# Ranking nanobody variants against a TerB family tellurite resistance protein

The target was a TerB family tellurite resistance protein from Alteromonadaceae, or possibly one domain of it.

Target sequence: MLSKLKSFFATELEVESEATREEKLQQACAVLLIEVCKADNDESLVEKKEIRKLLGSVFNIEGEPLDALIAQSADQEVDSTSFYPFTKLINDHYDYPERVNVIKLMWKVAYADGTIDKYEDYIIRKVADLLYVSHSDFIQAKLSAEPQ

Starting nanobody, numbered sequentially along the chain: EVQLVESGGGLVQAGGSLRLFCAASGFTISRFQGAWLRQAPGKRREWVAYINGAGGTDYADSVRDRFTISRDNAKNTVSLQMNSLKPEDTAIYFCAANSPLNFDGRYSEGFIRHWGQGTQVTVSS

In silico complex, binder last:
């Protein structure tokens, strides 16, 4: 009886934990992309559309679930001391090539309106450092994300 | 428990067809990139096909126009329709769930999250 109960809870916890982990990773990626979008006082519709496109295609999310992901991620209060919860989650669960490609997604957002400003460059560099992405791969991700 | 289980392998004559199936349990396959790889005797594993989260597909040149990858989200499965089979298609075929962050779609061990145990396909001449 106790053994079966413990096995039942462990199995449900593993399933919920993996599903919850995937949702948290999607949110962590979304928060980082939205942070690139936070230019001065003008929200860029082009960058918002690019974020929606990238999140939808990468994570296969559409409609109201995608709207909810974006809204929840935009509501996160992110400042210079608060990237760590999101980058830690990414470091704990994504291998190096995946972390490089998170940086590539951030560059794709930054390029969406044609030019990259100092704030976007700074944010992406800071996140790359926190994800332990080498300088050479950071530059290669930037070059590969450049529109043709 | 996280599992990918392949089925549908077997022996077929050259020119024939087979359909492989991959059933996922313990996770939602559509949140990953579905992929098929194969390994012929004495060779390295090679990429065959993938289907990304948006439903986009791509294929190795050696199988393009003969193989079709598809996904059934309701059944949590990925499948590979293989037509016009040739003896060089003989291999163990593996289903994989790759990280959605695998943008190039090619075989990369750093992006593979879940593997199946493989199913043998043998094409006789």
């Amino acid at each position: 009886m106790l053994s079966k109960l413990k096995s039942f809870f462990a199995t449900e916890l593993e399933v919920e934990s993996e599903a919850t982990r995937e949702e948290k990773l999607q949110q962590a990626c979304a928060v980082l992309l939205i942070e690139v979008c936070k230019a001065d006082n003008d929200e860029s519709l082009v960058e918002k559309k690019e974020i929606r496109k990238l999140l939808g295609s990468v994570f296969n999310i559409e409609g109201e679930p995608l709207d909810a992901l974006i809204a929840q991620s935009a509501d996160q209060e992110v400042d210079s001391t608060s990237f760590y919860p999101f980058t830690k989650l990414i470091n704990d669960h994504y291998d190096y090539p995946e972390r490089v490609n998170v940086i590539k997604l951030m560059w794709k957002v930054a390029y969406a309106d044609g030019t990259i400003d100092k704030y976007e460059d700074y944010i992406i560099r800071k996140v790359a450092d926190l994800l332990y992405v080498s300088h050479s791969d950071f530059i290669q991700a930037k070059l590969s994300a450049e529109p043709q | 428990e996280v599992q990918l289980v392949e089925s549908g392998g077997g022996l077929v004559q050259a020119g024939g067809s087979l359909r492989l199936f991959c059933a996922a349990s313990g996770f939602t396959i559509s949140r990953f990139q579905g992929a098929w790889l194969r390994q012929a005797p004495g060779k390295r594993r090679e990429w065959v096909a993938y289907i990304n989260g948006a439903g986009g597909t791509d294929y190795a040149d050696s199988v393009r126009d003969r193989f079709t990858i598809s996904r059934d989200n309701a059944k949590n499965t990925v499948s590979l329709q293989m037509n016009s089979l040739k003896p060089e298609d003989t291999a163990i075929y593996f289903c994989a769930a790759n990280s959605p962050l695998n943008f190039d779609g090619r075989y990369s061990e750093g992006f593979i999250r879940h593997w199946g145990q493989g199913t043998q396909v043998t094409v006789s001449s």

All structures and outcomes here were computed predictions, with nothing measured in a lab.

## Ser30Ile/Asn98Ile

The first mutant, Ser30Ile/Asn98Ile, was predicted to be advantageous and became the working design. In the binder's CDR1 loop, Ser30 had made a backbone hydrogen bond to target Asn60. Ile30 kept that bond and also packed against Asn60 with its larger, nonpolar side chain. Binder position 98, in CDR3, had no consistent target contact before or after.

Elsewhere, binder Phe32 settled against target Glu22, while binder Arg113 lost a salt bridge to target Asp95. The added packing may explain the gain, but the edits came together, so neither can take the credit alone.

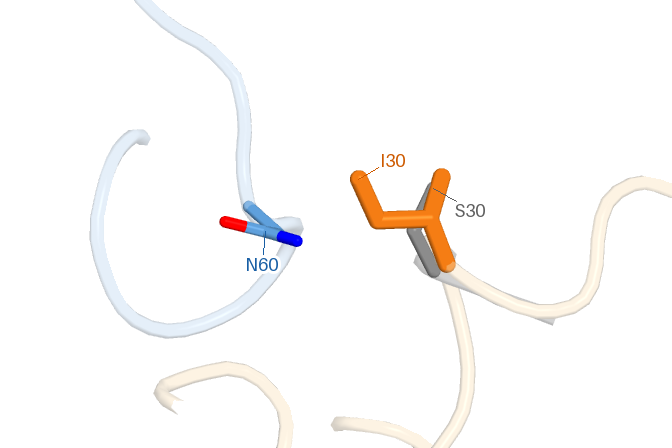
Ser30Ile beside target Asn60, with the old side chain in gray, the new one in orange and the target in blue. Each close-up shows one of several predicted models, with close polar atoms joined by dashes; only those that persist from model to model count as bonds in the text.

## Phe111His

Predicted binding was far weaker with Phe111His, and the working design stayed as it was. In CDR3, Phe111 had rested against target Pro97, Glu98 and Asn101. With histidine there, the nanobody could not be placed reliably, leaving no new contacts to compare. Histidine is smaller and more polar than phenylalanine, so it may be a poor cover for this helical patch.

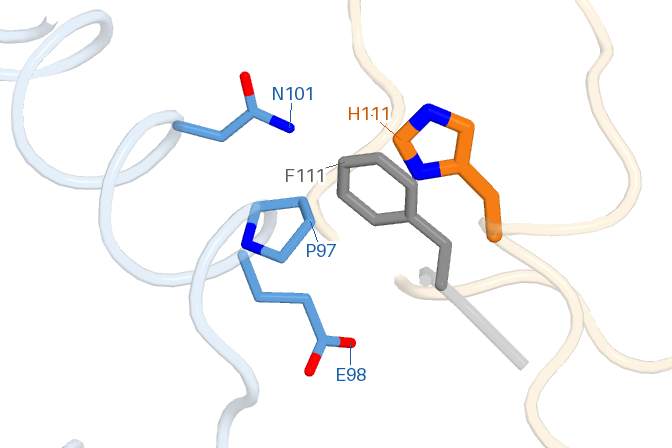
Phe111His with target Pro97, Glu98 and Asn101.

## Phe103Tyr

Phe103Tyr was predicted to be tolerated, but it made little difference and was not kept. This CDR3 phenylalanine had lain against target Val58, Asn101, Lys104 and Leu105. Tyrosine, the same ring with a hydroxyl added, preserved those contacts and also reached target Lys108. Touching more of the target brought no evident benefit.

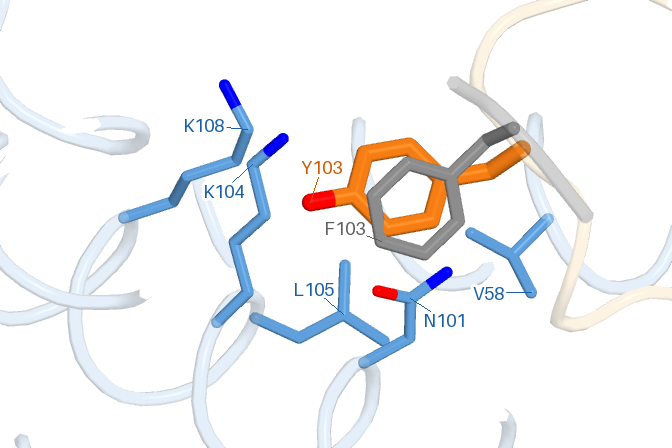
Phe103Tyr among target Val58, Asn101, Lys104, Leu105 and Lys108.

## Leu101Lys/Asp104Gly

The CDR3 pair Leu101Lys/Asp104Gly was expected to hurt badly and was dropped. Binder Leu101 had nestled against target Tyr94, Glu98 and Val102, with a backbone hydrogen bond to target Asn101. Binder Asp104 had formed a salt bridge with target Lys104.

The mutant had no dependable bound arrangement. Either edit could be responsible, since lysine put a charge where a hydrophobic side chain had packed, and glycine removed the acidic half of a salt bridge.

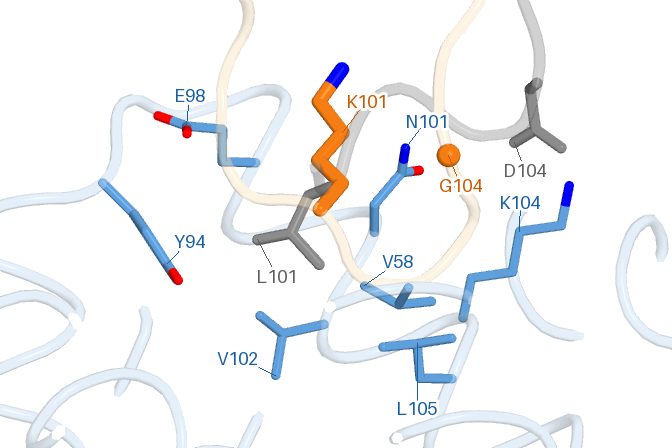
Leu101Lys/Asp104Gly laid onto the working design's pose, near target Tyr94, Glu98, Asn101, Val102 and Lys104.

## Phe111Leu

Phe111Leu weakened predicted binding, so phenylalanine stayed. Leucine still packed against target Pro97 and Glu98 but lacked the ring's contact with Asn101. Being hydrophobic was apparently not enough at this position, where a broad, flat ring may fit the surface better than a branched chain.

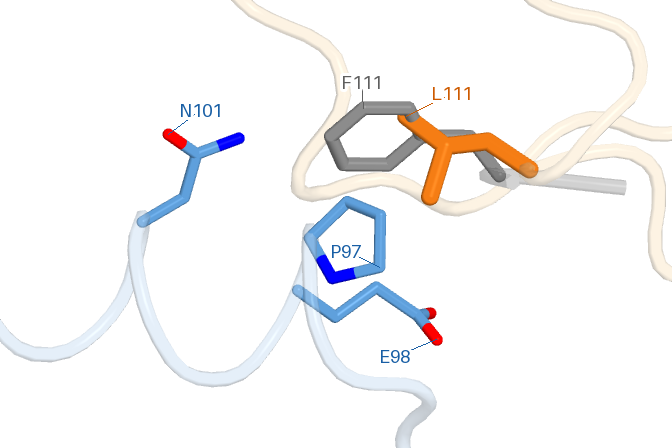
Phe111Leu beside target Pro97, Glu98 and Asn101.

## Phe111Ala

Phe111Ala was predicted to be highly damaging and was set aside. Alanine made a backbone hydrogen bond to target Asp95 but gave up the packing against Pro97, Glu98 and Asn101. Binder Phe103 also lost its contact with target Lys104.

Taken together, the edits at 111 suggest a need for both bulk and nonpolar character. Leucine, which retained some of each, cost less than tiny alanine or polar histidine.

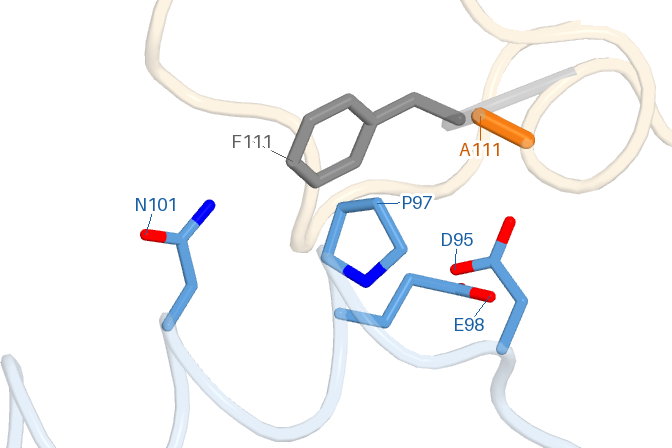
Phe111Ala with target Asp95, Pro97, Glu98 and Asn101.

## Arg113Asp

Reversing a CDR3 charge with Arg113Asp made predicted binding much weaker, and arginine was retained. It had leaned on target Tyr94 and formed a salt bridge with target Glu98. No trustworthy complex emerged for the mutant. Aspartate is short and negative, so it probably replaced an attraction to Glu98 with repulsion.

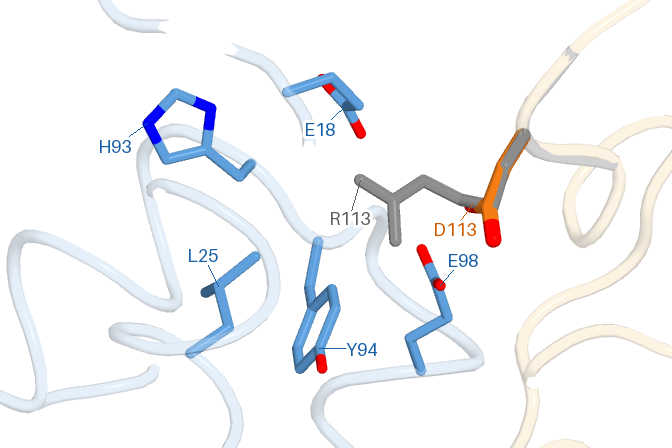
Arg113Asp overlaid on the working design's pose, with target Glu18, Leu25, His93, Tyr94 and Glu98.

## Ser99His

Ser99His was predicted to be very harmful and went no further. The small CDR3 serine had sat against target Glu98 and hydrogen-bonded to it. With histidine, the nanobody's placement became uncertain. Histidine can form hydrogen bonds too, so the likelier problem was fitting a ring into a space suited to serine.

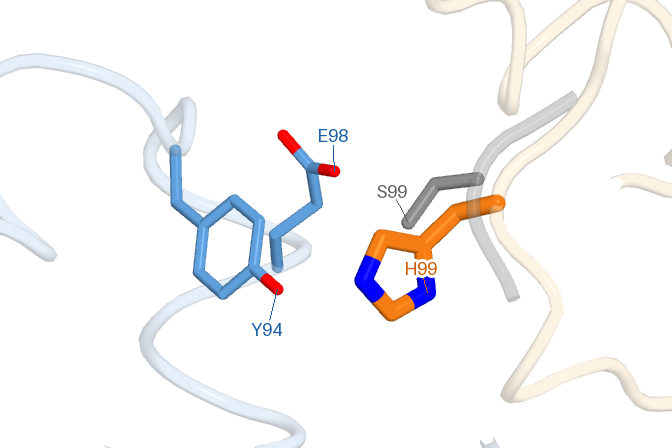
Ser99His superimposed on the working design's pose, beside target Tyr94 and Glu98.

## Gly53Tyr

In CDR2, Gly53Tyr was predicted to be harmless, ranking about level with the working design, which kept its glycine. Gly53 had only grazed target Asn60 in that design, whereas tyrosine packed against it. There seemed to be room for a large side chain beside this target loop, though little reward for supplying one.

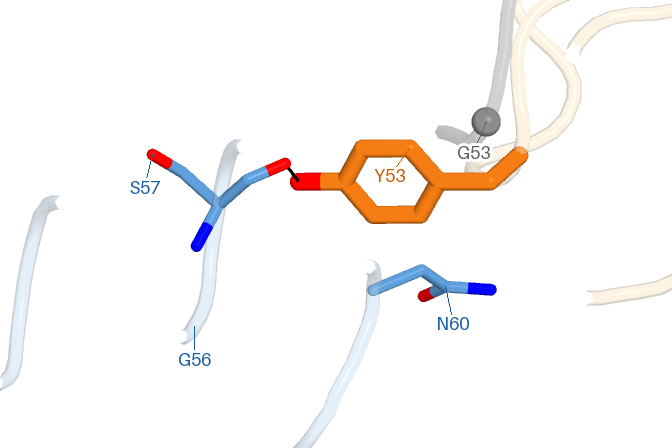
Gly53Tyr near target Gly56, Ser57 and Asn60.

## Ser99Thr/Leu101Arg

With Ser99Thr/Leu101Arg, predicted binding was far weaker, and neither edit was carried forward. Binder Ser99 and Leu101 had both contacted target Glu98, and the leucine had also engaged target Tyr94, Asn101 and Val102. The mutant gave no reliable picture of what replaced those contacts.

Threonine keeps serine's hydroxyl but adds a methyl group, while arginine is long and charged. Both mutants with a positive charge at binder position 101 fared badly, which suggests a preference for a hydrophobic residue. Each carried a second edit, however, so the cause was never isolated.

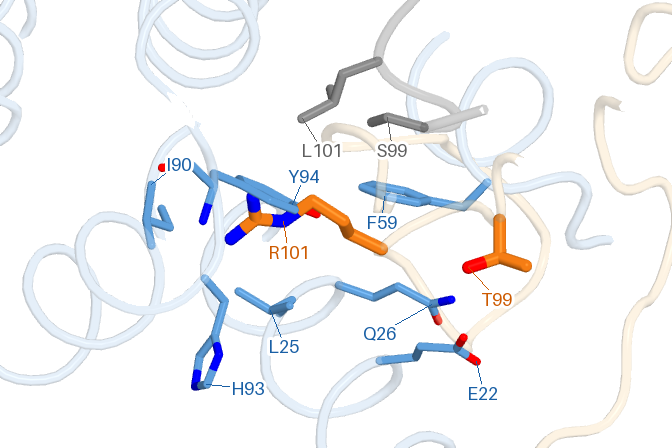
Ser99Thr/Leu101Arg laid onto the working design's pose, with target Glu22, Leu25, Gln26, Phe59, Ile90, His93 and Tyr94.

## Gly110Glu

Gly110Glu was expected to help, and it joined Ile30 and Ile98 in the working design. The CDR3 glycine had only brushed target Asp95 and Pro97, whereas glutamate packed against Pro97. No salt bridge appeared, so the benefit may have come from the side chain's methylene groups meeting the proline ring. Replacing a flexible glycine may also have steadied the loop.

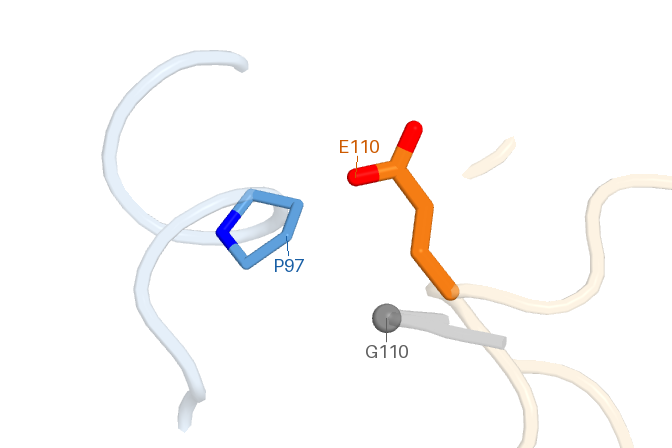
Gly110Glu next to target Pro97.

## Pro100Thr

Pro100Thr was predicted to be severely damaging and was not adopted. In CDR3, Pro100 had packed against target Val58 and Phe59, a hydrophobic pair on a helix. Threonine made only glancing contact with them. Its hydroxyl is probably a poorer match for that surface, and it lacks the ring with which proline restrains the backbone.

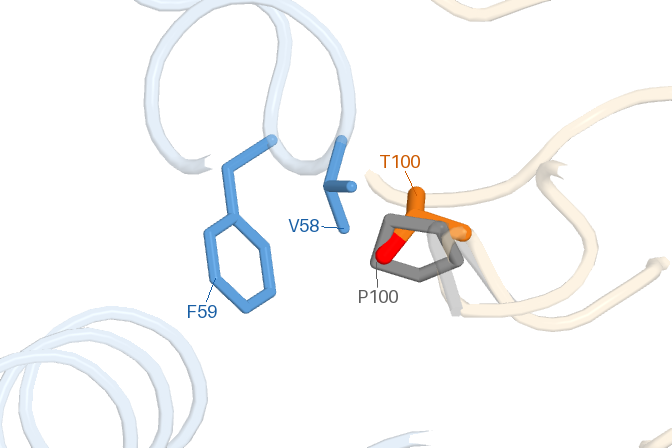
Pro100Thr facing target Val58 and Phe59.

## Pro100Leu

Pro100Leu was expected to hurt, though less than threonine, and proline remained. Leucine held on to target Phe59 but lost Val58. The change also reached CDR1, where binder Arg31 gained packing against target Glu22 and binder Ile30 lost its backbone hydrogen bond to target Asn60. A nonpolar side chain seemed to do part of proline's job, with the rest perhaps depending on its compact, rigid shape.

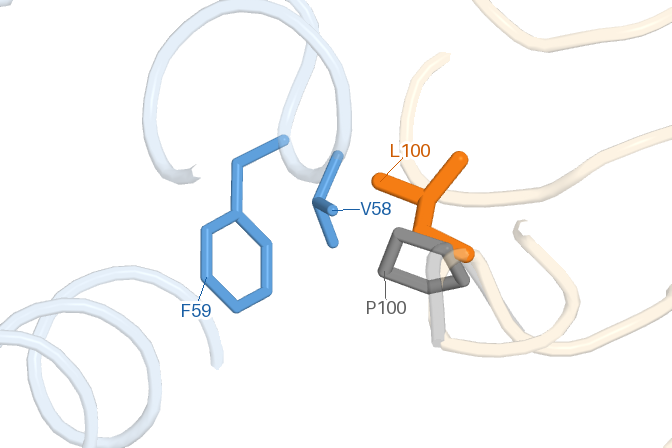
Pro100Leu with target Val58 and Phe59.

## Gly53Asp

Predicted binding became much weaker with Gly53Asp, and the edit was discarded. In the current working design, Gly53 made a backbone hydrogen bond to target Asn60. Aspartate lost that bond and merely skimmed target Ser57, Val58 and Asn60, while binder Phe111 lost contact with target Asn101.

Because the larger tyrosine had been tolerated earlier, size alone is an unlikely explanation. A negative charge at the interface without a partner is a more plausible one.

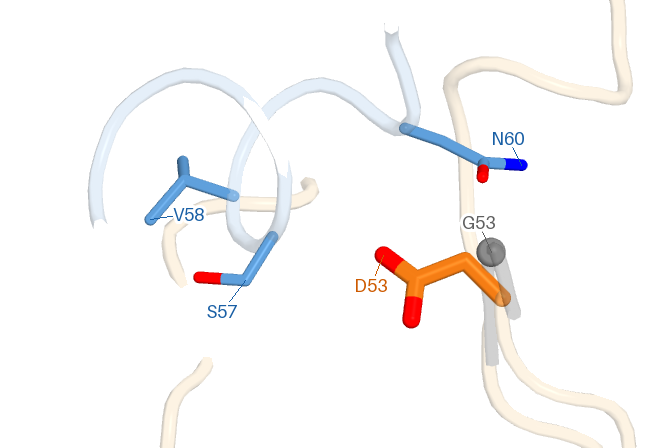
Gly53Asp near target Ser57, Val58 and Asn60.

## Phe103Tyr alongside Glu110

Made in the working design that now carried Glu110, Phe103Tyr was predicted to be harmful and was left out. Tyrosine kept phenylalanine's contacts with target Val58, Lys104 and Leu105, added packing against Leu54 and Lys108, and hydrogen-bonded to Lys108. It no longer touched target Asn101.

That loss may have mattered, since the same edit had been neutral when the Asn101 contact survived. An edit's predicted effect in one design need not carry over to a close relative.

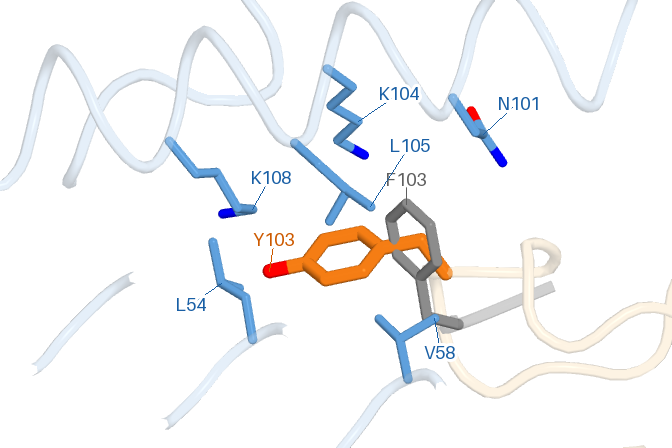
Phe103Tyr among target Leu54, Val58, Asn101, Lys104, Leu105 and Lys108.

## Phe103Ile

Predicted binding was stronger with Phe103Ile, and the edit entered the working design. Isoleucine gave up phenylalanine's contact with target Val58 but stayed against Asn101, Lys104 and Leu105. Nearby, binder Leu101 gained packing against target Phe59 and Asn101, while binder Phe111 lost its contact with Asn101. The smaller hydrophobic side chain may have let the loop settle more closely around Leu101.

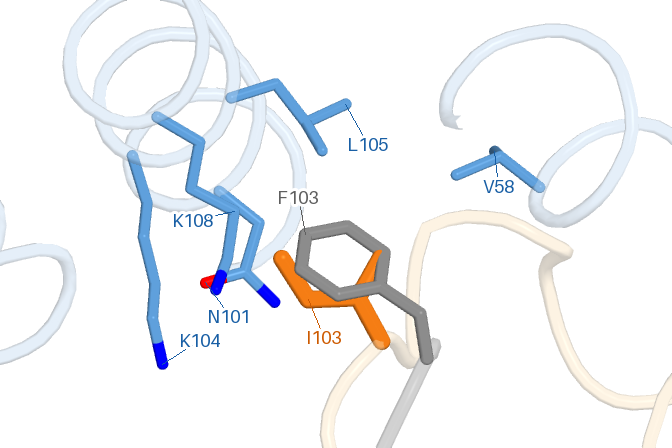
Phe103Ile with target Val58, Asn101, Lys104, Leu105 and Lys108.

## The design with Ser30Ile/Asn98Ile/Phe103Ile/Gly110Glu

The best design in the series carried Ser30Ile/Asn98Ile/Phe103Ile/Gly110Glu. Its predicted binding was far stronger than the starting nanobody's, and its interface was modelled with confidence.

Final sequence: EVQLVESGGGLVQAGGSLRLFCAASGFTIIRFQGAWLRQAPGKRREWVAYINGAGGTDYADSVRDRFTISRDNAKNTVSLQMNSLKPEDTAIYFCAAISPLNIDGRYSEEFIRHWGQGTQVTVSS

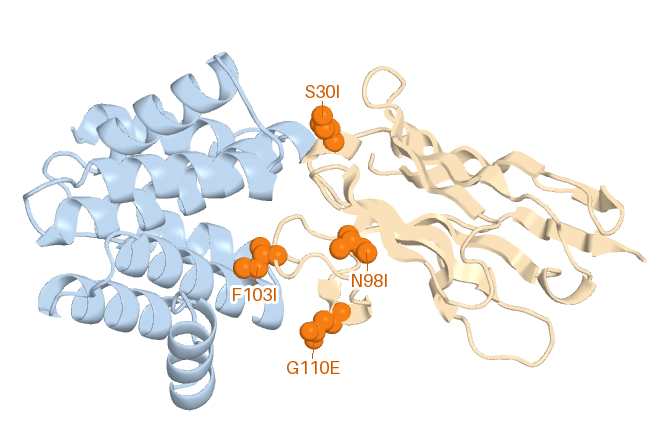
The whole final complex, with the target in pale blue, the binder in pale orange and the side chains that differ from the start as orange spheres.

## What this target wants from a binder

The predictions favored an interface carried mostly by CDR3. Around target Glu98, they preferred a small hydrogen-bonding serine at binder position 99, a positive arginine at 113 and a broad, nonpolar phenylalanine at 111. Proline at binder position 100 suited target Val58 and Phe59. Binder Leu101 packed widely and binder Asp104 paired with target Lys104, although neither was edited alone.

At binder position 103, compact, hydrophobic isoleucine was favored over either aromatic residue, and at 110, glutamate reaching target Pro97 was favored over glycine. Outside CDR3, binder Ile30 and Gly53 held target Asn60 through backbone hydrogen bonds, with Ile30 assessed only together with Ile98.

The predictions argued against aspartate at binder positions 53 and 113, a bulky ring at 99, replacing Pro100, and smaller or more polar residues at 111. Less certainly, they disfavored a positive charge at 101. Extra contacts were not enough by themselves: tyrosine at 53 or 103 touched more of the target without improving predicted binding.